Case study of an antibody Fv against an AsnC/Lrp ligand binding domain

The target was the transcription regulator AsnC/Lrp ligand binding domain-containing protein from unclassified Nitrososphaerota.

Target sequence: MPTAFVLIKCEEGEEPRIMRKLAGTDWVREVKPTVGHYDLLTKVASPSVEQLNEVIEEIHGHDKVRSTQVLLKMNEITEAA

Starting heavy and light chains, each numbered sequentially: VH: EVQLVESGGGLVQPGGSLRLSCAASGFSFDPYLMHWVRQAPGKGLEWLGEILPQYGVTDYADSVKGRFTISADTSKNTAYLQMNSLRAEDTAVYYCAREVFLEGGTLDFYWGQGTLVTVSS VL: DIQMTQSPSSLSASVGDRVTITCRASQDISKFFAWYQQKPGKAPKLLIYSATSLRSGVPSRFSGSGSGTDFTLTISSLQPEDFATYYCQQYYDNPFTFGQGTKVEIK

Predicted complex (target, then binder):
């Protein structure tokens, strides 16, 4: 199953709302606070690479998300035929 | 298994102060939001506020803003509700609740058993 | 603030009955919606999250439906342990708000 981890930088003070909204997003498996430059770490896993890319774009487009950094995990990536 | 135990409730006079504690226990520390919710006798539920302990980010209901302060001590796995300028209408059972994001995107809320605060002369 | 209007305020039912409780939000809250059960002297217990998702360990006779503004809790065959007060809740935005509750009583 295609899997990625996404680091998220939030507007200050908006982390709880963003965490909650992400938890309701399809294919988002975990949302956790993190330390360092980024505020949140999310795990995303979907049936296809196309769906994986779509959900990553959805995360980036959330209101109050300032930036994202994608960390792609290459366990078992199923390419779209 | 996560358990939440509220403590510090009791009888207090109007205008007084009281600090409630919410002690969490379990085998692993997961990132989570902590909430305080109260229920006046015979009434419904009222959300009071939240804290994200790692960042100290808080928010409050208008009814308690300025009088109540939520804090946390992550080394003790404990959240606190400092209540000042207490009024009779603050009489309620006070619950803490833990908002947890589980594997698979599951949102879960675990509630403590509550602690009673009575504000009366 | 988002208002949650719950209906009915109380109902009487017998063991085995199908019970339906509704909740309406004052604005679109998508699926950021939960149902709770509370028994006297106990904390609320989460039954349904994300409007339709059954919490682990909750009996399959409980189900939730709806999205946006109109939400329904259904108990397909009421059991003796289901006599309680039920609350709806939105967690779309702060402050979190609850319905006023529905007391389910034995007939």
């Amino acid at each position: 199953m295609p899997t990625a981890f996404v680091l998220i930088k939030c507007e200050e003070g908006e982390e709880p709302r963003i965490m909650r909204k992400l938890a309701g997003t399809d294919w988002v498996r975990e949302v956790k606070p993190t330390v360092g430059h980024y505020d949140l770490l999310t795990k995303v896993a979907s049936p296809s690479v196309e769906q994986l890319n779509e959900v990553i774009e959805e995360i980036h487009g959330h209101d109050k998300v300032r930036s994202t950094q994608v960390l792609l995990k290459m366990n078992e990536i199923t390419e779209a035929a | 298994e996560v358990q939440l135990v509220e403590s510090g409730g009791g009888l207090v006079q109007p205008g007084g102060s009281l600090r409630l504690s919410c002690a969490a226990s379990g085998f692993s520390f997961d990132p989570y939001l902590m909430h305080w919710v109260r229920q006046a006798p015979g009434k419904g539920l009222e959300w009071l506020g939240e804290i994200l302990p790692q960042y100290g980010v808080t928010d409050y209901a208008d009814s308690v803003k300025g009088r109540f302060t939520i804090s946390a001590d992550t080394s003790k796995n404990t959240a606190y509700l400092q209540m000042n300028s207490l009024r009779a209408e603050d009489t309620a059972v006070y619950y803490c609740a833990r908002e947890v994001f589980l594997e698979g995107g599951t949102l879960d809320f675990y509630w403590g058993q509550g602690t009673l605060v009575t504000v009366s002369s | 603030d988002i208002q949650m209007t719950q209906s009915p305020s109380s109902l009487s039912a017998s063991v085995g009955d199908r019970v339906t409780i509704t909740c309406r939000a004052s604005q679109d809250i998508s699926k950021f919606f939960a149902w709770y059960q509370q028994k006297p002297g106990k904390a609320p217990k989460l039954l349904i999250y994300s409007a339709t998702s059954l919490r682990s360990g909750v009996p399959s006779r409980f189900s939730g439906s709806g999205s946006g503004t109109d939400f329904t809790l259904t108990i397909s065959s009421l059991q003796p342990e289901d006599f309680a007060t039920y609350y709806c809740q939105q967690y779309y935005d702060n402050p979190f708000t609850f319905g006023q509750g529905t007391k389910v009583e034995i007939k």

However plausible they seem, the structures and binding effects below were all predicted, and none was measured.

Step 1. Heavy P31I/L52M/F101D was disfavored by the calculation, and the starting design remained the running best. Originally, heavy P31 in CDR-H1 lay against target P33, heavy L52 in CDR-H2 against target P16 and M19, and heavy F101 in CDR-H3 against target M19, R20 and A23. The variant had no reliable pose. Putting a charge on this largely nonpolar patch may have been costly, but the three changes could not be separated.

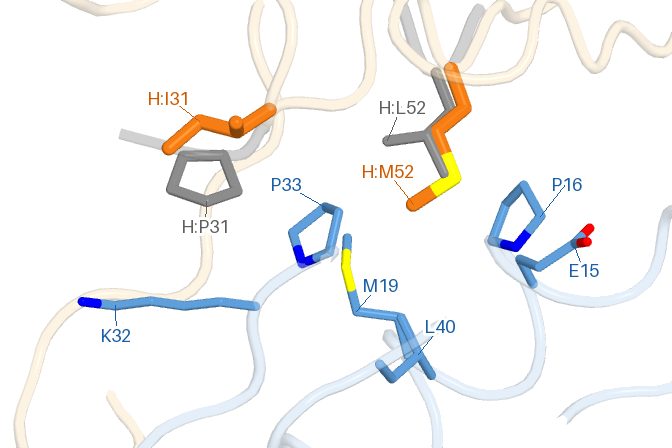
Heavy L52M and P31I are shown near target P16, M19 and P33, with old side chains gray, new ones orange and target residues blue. In every panel, a dashed line is a polar contact in that particular model; some don't hold up in repeat predictions, and the text doesn't count them.

Step 2. Heavy L107S with light S53N had a large positive predicted effect and became the running best. Heavy 107 in CDR-H3 went from no stable contact to grazing target R20, while light 53 in CDR-L2 made no lasting contact in either form. Light F32 gained packing on target R20, heavy E103 traded a salt bridge to target K43 for packing on R29, and heavy G105 lost its backbone hydrogen bond to R29. The changed residues' own contacts explained little, so the benefit may have been indirect.

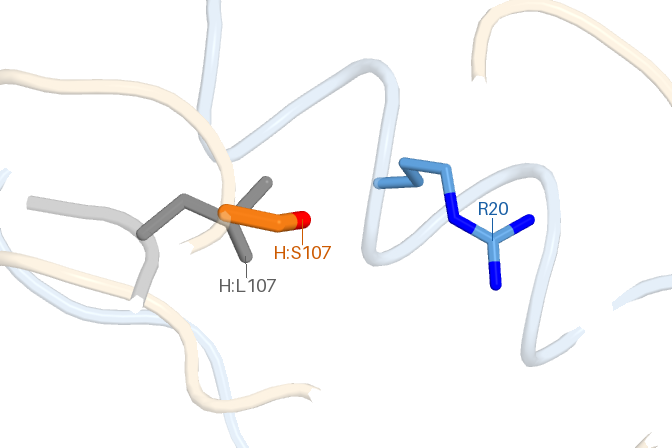
Heavy L107S is shown beside target R20.

Step 3. Heavy L33Q with light Y92R was strongly disfavored by the calculation and was dropped. Heavy L33 in CDR-H1 had rested on target P16, and light Y92 in CDR-L3 on target K21. No dependable pose remained. An amide is a poor partner for a proline ring, and an arginine could be repelled by a lysine, so either change might have been responsible.

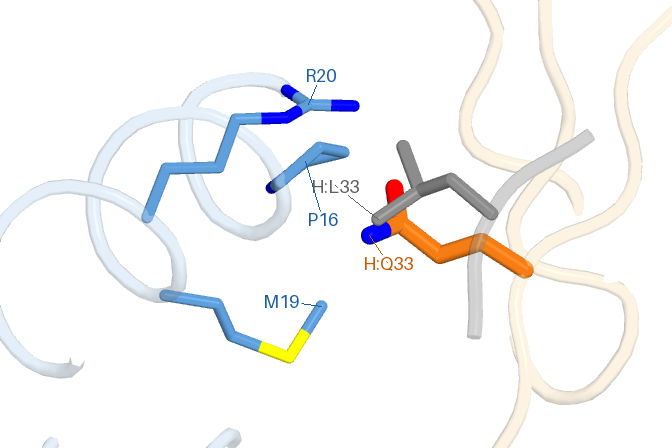
Heavy L33Q is shown with target P16, M19 and R20.

Step 4. For heavy T106A with light F96L, the predicted effect was negative, and the running best stood. Heavy T106 in CDR-H3 had brushed target A23 and G24, whereas alanine brushed only A23. Light F96 in CDR-L3 had packed against target R20, which leucine hardly reached, and heavy Y55 lost its packing on target D39. An aromatic face suits the flat, charged end of arginine, making its removal a plausible cause.

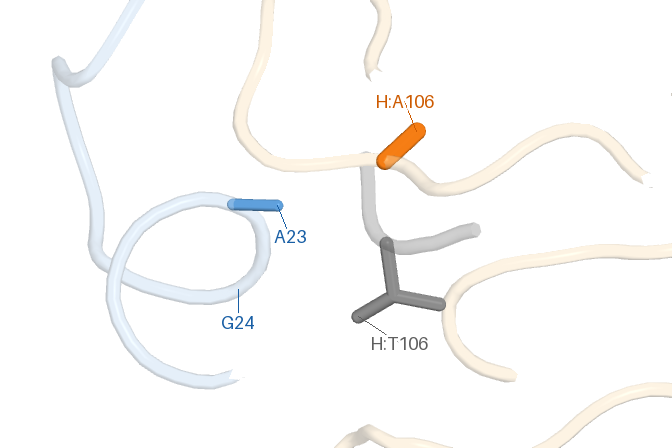
Heavy T106A is shown next to target A23 and G24.

Step 5. Heavy S107L with light F32Y had a strongly negative predicted effect and was not kept. Heavy S107 had skimmed target R20, and light F32 in CDR-L1 had covered R20, K21 and G24 on the target helix. The variant could not be placed with confidence. Since it undid one of the changes from step 2, the loss could not be pinned on the tyrosine.

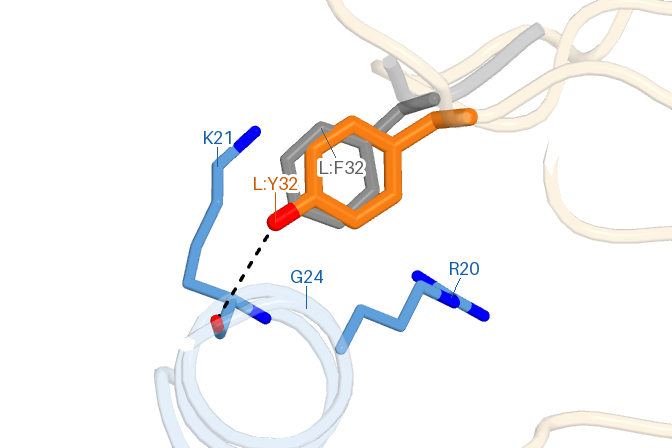
Light F32Y is shown with target R20, K21 and G24.

Step 6. Heavy V57T with light F32S was heavily disfavored by the calculation, leaving the running best unchanged. At heavy 57 in CDR-H2, threonine kept the packing of the similarly shaped valine on target G13 and P16. Light S32, however, held none of the ring's contacts with target R20, K21 and G24, and light Y92 lost its packing on K21. Serine was probably too short to reach the helix.

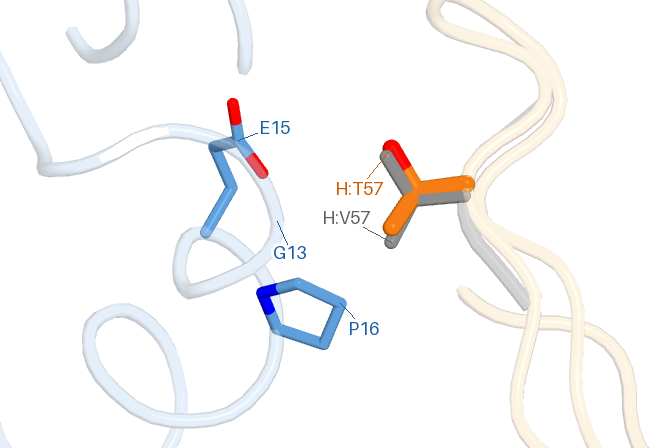
Heavy V57T is shown with target G13, E15 and P16.

Step 7. Heavy M34S with light F32Y/Y92W was favored by the calculation, and all three changes entered the running best. Heavy 34 in CDR-H1 had no stable target contact before or after. Light Y32 gave up packing on target G24 but stayed against R20 and K21, adding hydrogen bonds to their backbone that a phenylalanine side chain cannot make. Light W92 kept the packing on K21 and bonded to it through its own backbone. Heavy P31 and E99 also gained packing on target M19 and R20, respectively. The new hydrogen bonds were a likely, though untested, source of the gain.

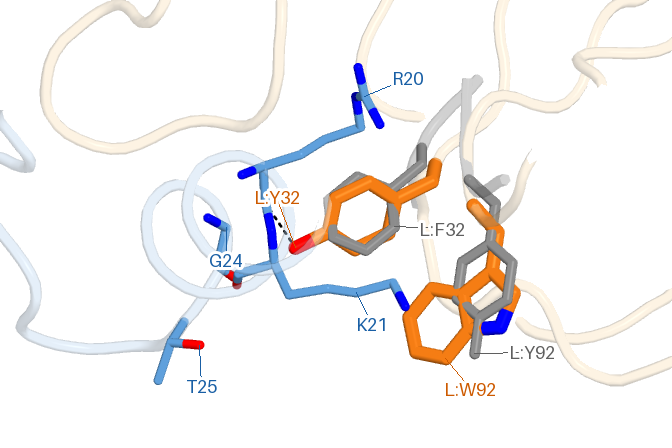
Light F32Y and Y92W are shown with target R20, K21 and G24.

Step 8. Light Y32F/W92Y/F96L had a large negative predicted effect and was set aside. Light F32 again lay on target R20, K21 and G24, without the tyrosine's hydrogen bonds. Light Y92 preserved the kinds of contact that tryptophan made with K21, while light L96 only grazed R20, as in step 4. Weaker engagement of this arginine from both positions offered a reasonable explanation.

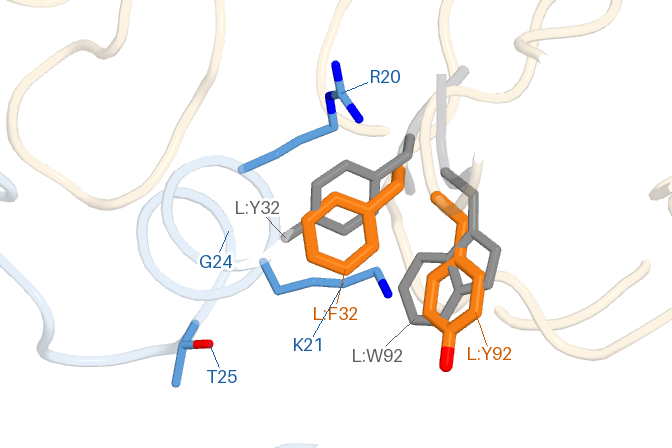
Light Y32F and W92Y are shown with target R20, K21 and G24.

Step 9. The calculation strongly disfavored heavy L52I with light Y32F/D93E, and the running best stood. Heavy I52 packed on target P16 and R17 instead of P16 and M19. Light F32 lacked the bonds to the helix backbone, and light E93 in CDR-L3 lost the salt bridge that aspartate had made with target R17. The pose shifted: heavy E50 paired with R17, heavy Y55 moved from target P33 toward E12 and G13, and heavy P31 and Q54 left target K32 and P33, respectively. Conserving charge and hydrophobicity had not conserved the fit.

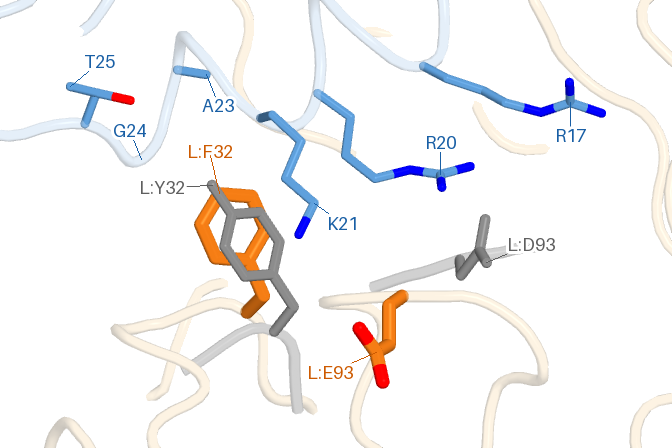
Light Y32F and D93E are shown with target R17, R20 and K21.

Step 10. Heavy Y55L/S107N with light Y32I had an essentially neutral predicted effect and was not adopted. Heavy L55 in CDR-H2 retained tyrosine's packing on target E15 and P33 but not its hydrogen bonds to the backbone of T34 and D39. Heavy N107 brushed target R20 as serine had. Light I32 kept only the packing on K21, while light W92 lost its bond to K21 and heavy P31 left target M19. Gains elsewhere may have compensated: heavy E50 packed on target P16, heavy D59 formed a salt bridge with R17, and heavy G104 made a backbone hydrogen bond with R29.

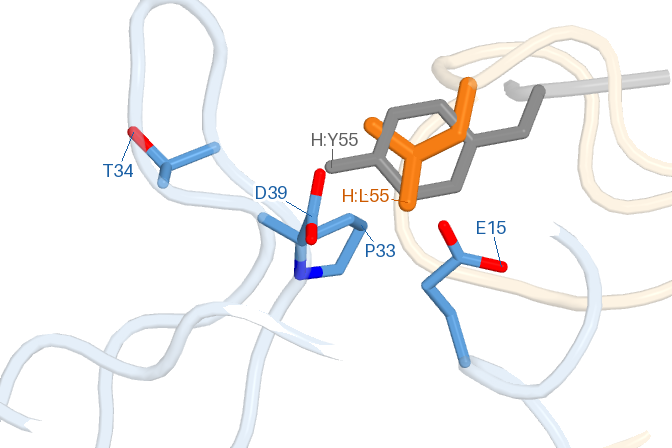
Heavy Y55L is shown with target E15, P33, T34 and D39.

Step 11. With heavy Y55N and light W92Q, the predicted effect was strongly negative, and neither was retained. Heavy N55 hydrogen-bonded to target E15 but gave up tyrosine's packing and its bonds to T34 and D39. Light Q92 left target K21 and scarcely met R20. Heavy P31 also came away from target M19, K32 and P33. The smaller amides apparently could not replace the nonpolar surface of the rings.

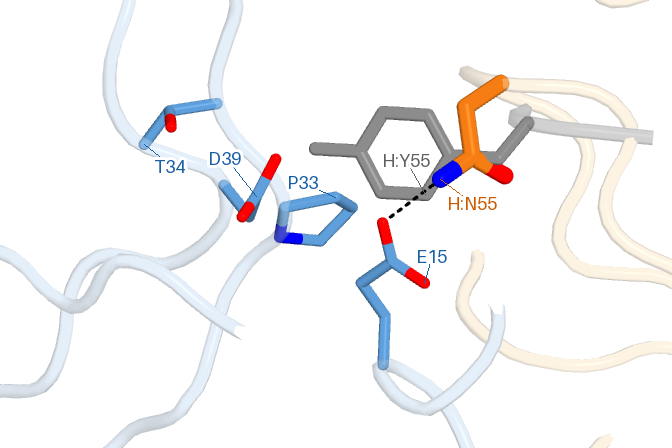
Heavy Y55N is shown with target E15, P33, T34 and D39.

Step 12. Heavy L33Q/E103Q with light Y32S was disfavored by a wide margin in the calculation and was discarded. In the running best, heavy L33 touched target P16, heavy E103 in CDR-H3 lay along target R29, and light Y32 gripped R20 and K21. No trustworthy pose emerged. The glutamine at heavy 33 and the serine at light 32 had each appeared in an earlier unfavorable step, so the cost of neutralizing E103 was unclear.

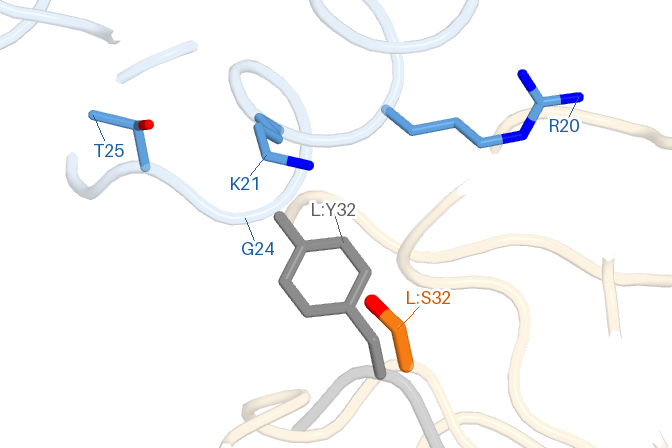
Light Y32S is shown with target R20, K21 and G24.

Step 13. Heavy P31I/V57A/F101V produced a large negative predicted effect, so the running best stayed. Heavy I31 lost proline's contacts with target M19, K32 and P33. Heavy A57 withdrew from target G13 and P16 and merely brushed E15. Heavy V101 still reached target M19, R20 and A23, although with a smaller side chain. All three replacements were nonpolar, suggesting that shape and reach mattered as well as hydrophobicity.

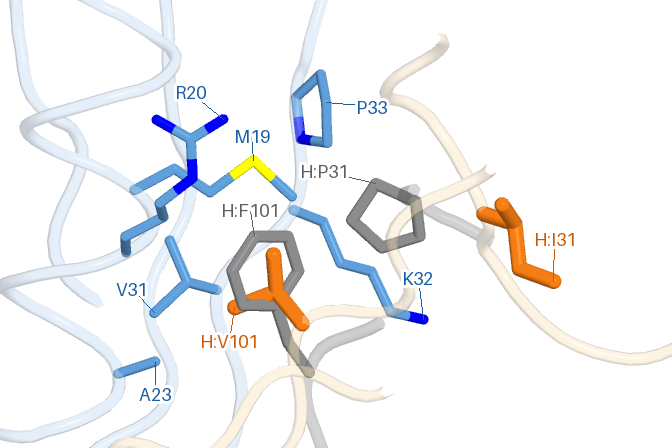
Heavy F101V and P31I are shown with target M19, R20, A23, K32 and P33.

Step 14. Heavy Y55F/E103D with light F96P was strongly disfavored by the calculation and went no further. The changes removed the hydroxyl that had bonded to target T34 and D39, shortened the acid beside target R29, and took the aromatic ring away from target R20. With no credible pose, their shares were unknown, though step 10 had shown that the hydroxyl could be spared in some combinations.

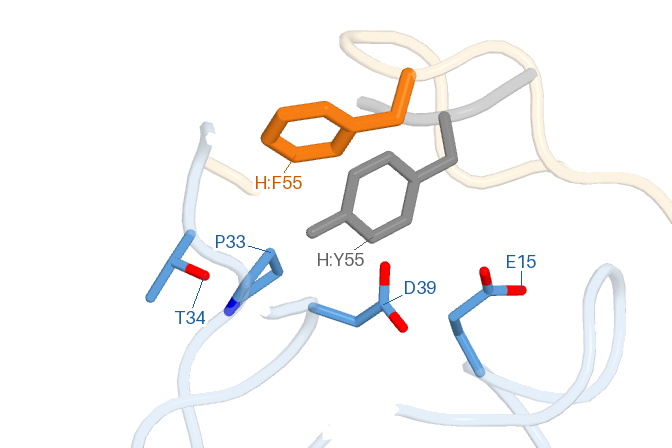
Heavy Y55F, overlaid on the earlier design's pose, is shown with target E15, P33, T34 and D39.

Step 15. The predicted effect of light Y32D/F96L was large and negative, and the running best was retained. Both original rings had packed on target R20, with light Y32 also covering K21, and the variant gave no reliable pose. Aspartate might seem a natural partner for these basic residues, but the contacts it had to replace involved their backbone and side-chain packing, which charge alone probably could not supply.

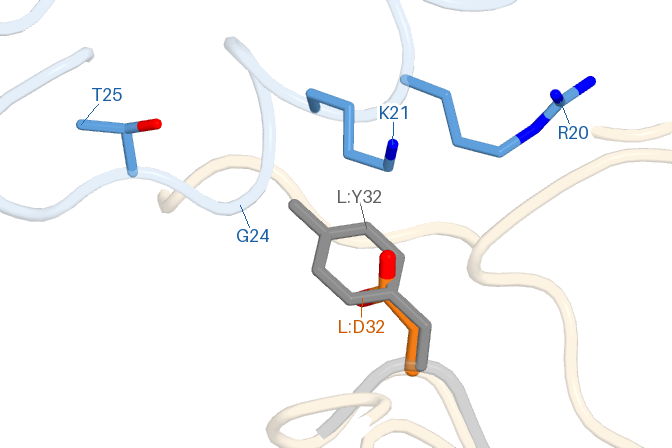
Light Y32D, overlaid on the earlier design's pose, is shown with target R20, K21 and G24.

Step 16. Heavy E99T/E103Y was heavily disfavored by the calculation and was left behind. Heavy E99 in CDR-H3 had packed on target R20 and formed a salt bridge with it, while heavy E103 had rested on target R29. The variant's placement was uncertain. Removing both acids from a loop facing arginines plausibly weakened its electrostatic match.

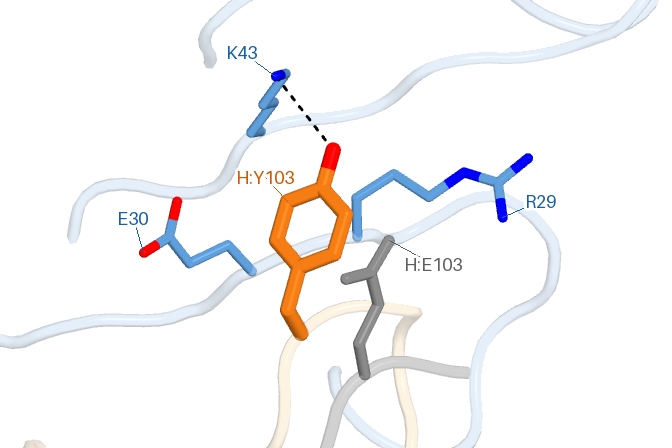
Heavy E103Y is shown with target R29, E30 and K43.

Step 17. Heavy Q54E/Y55K had a positive predicted effect and became the running best. Heavy E54 in CDR-H2 packed on target P33 just as glutamine had. Heavy K55 kept the packing on target E15 and P33 and the hydrogen bond to the T34 backbone, while replacing the bond to the D39 backbone with packing and a salt bridge to that residue. Lysine's long hydrocarbon stem and positive tip seemed well suited to this acid-flanked site, although it was not tested without E54.

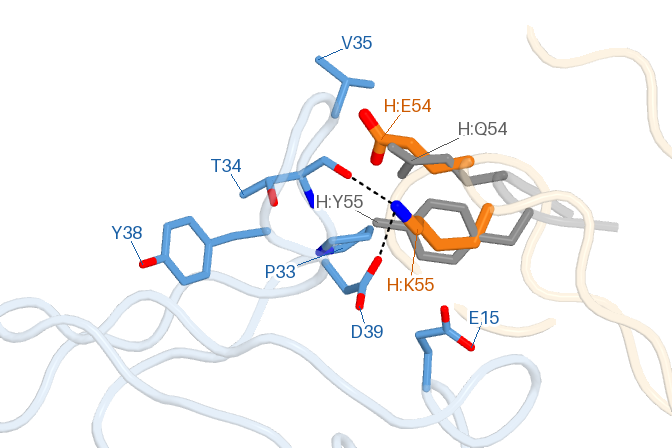
Heavy Y55K and Q54E are shown with target E15, P33, T34 and D39.

The design from step 17 was the best overall, strongly favored over the start by the calculation and modelled with a confident interface. It carried heavy M34S/Q54E/Y55K/L107S and light F32Y/S53N/Y92W.

Final sequences: VH: EVQLVESGGGLVQPGGSLRLSCAASGFSFDPYLSHWVRQAPGKGLEWLGEILPEKGVTDYADSVKGRFTISADTSKNTAYLQMNSLRAEDTAVYYCAREVFLEGGTSDFYWGQGTLVTVSS VL: DIQMTQSPSSLSASVGDRVTITCRASQDISKYFAWYQQKPGKAPKLLIYSATNLRSGVPSRFSGSGSGTDFTLTISSLQPEDFATYYCQQYWDNPFTFGQGTKVEIK

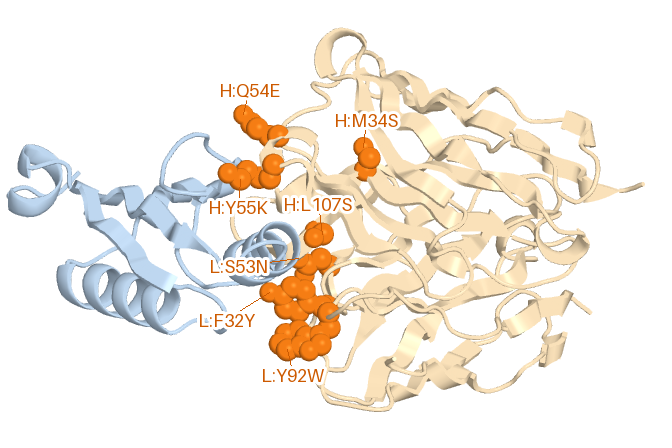
The whole final complex is shown with the target pale blue, the binder pale orange and the side chains that differ from the start as orange spheres.

The predictions favored a binder that met the target's basic helix with both acids and aromatic rings. Target R20 was central, forming salt bridges with heavy E50 and E99 and packing against heavy F101 and light Y32 and F96. Light W92 lay on target K21, and light Y32 added hydrogen bonds to the helix backbone, although isoleucine was tolerated there in one combination. Heavy D59 and light D93 paired with target R17, and heavy E103 with R29.

Around target P16, M19 and P33, the favored designs kept the nonpolar shapes of heavy P31, L33, L52 and V57. Heavy 55 appeared to need enough hydrocarbon to pack on target E15 and P33, preferably with a positive tip for D39. At heavy 107, the small polar serine accompanied the largest predicted gain.

The predictions argued against short polar residues at light 32, loss of the rings at light 92 and 96, polar replacements on the nonpolar patch, and removal of the CDR-H3 acids. Because every step combined changes, these preferences remained inferences about the individual positions.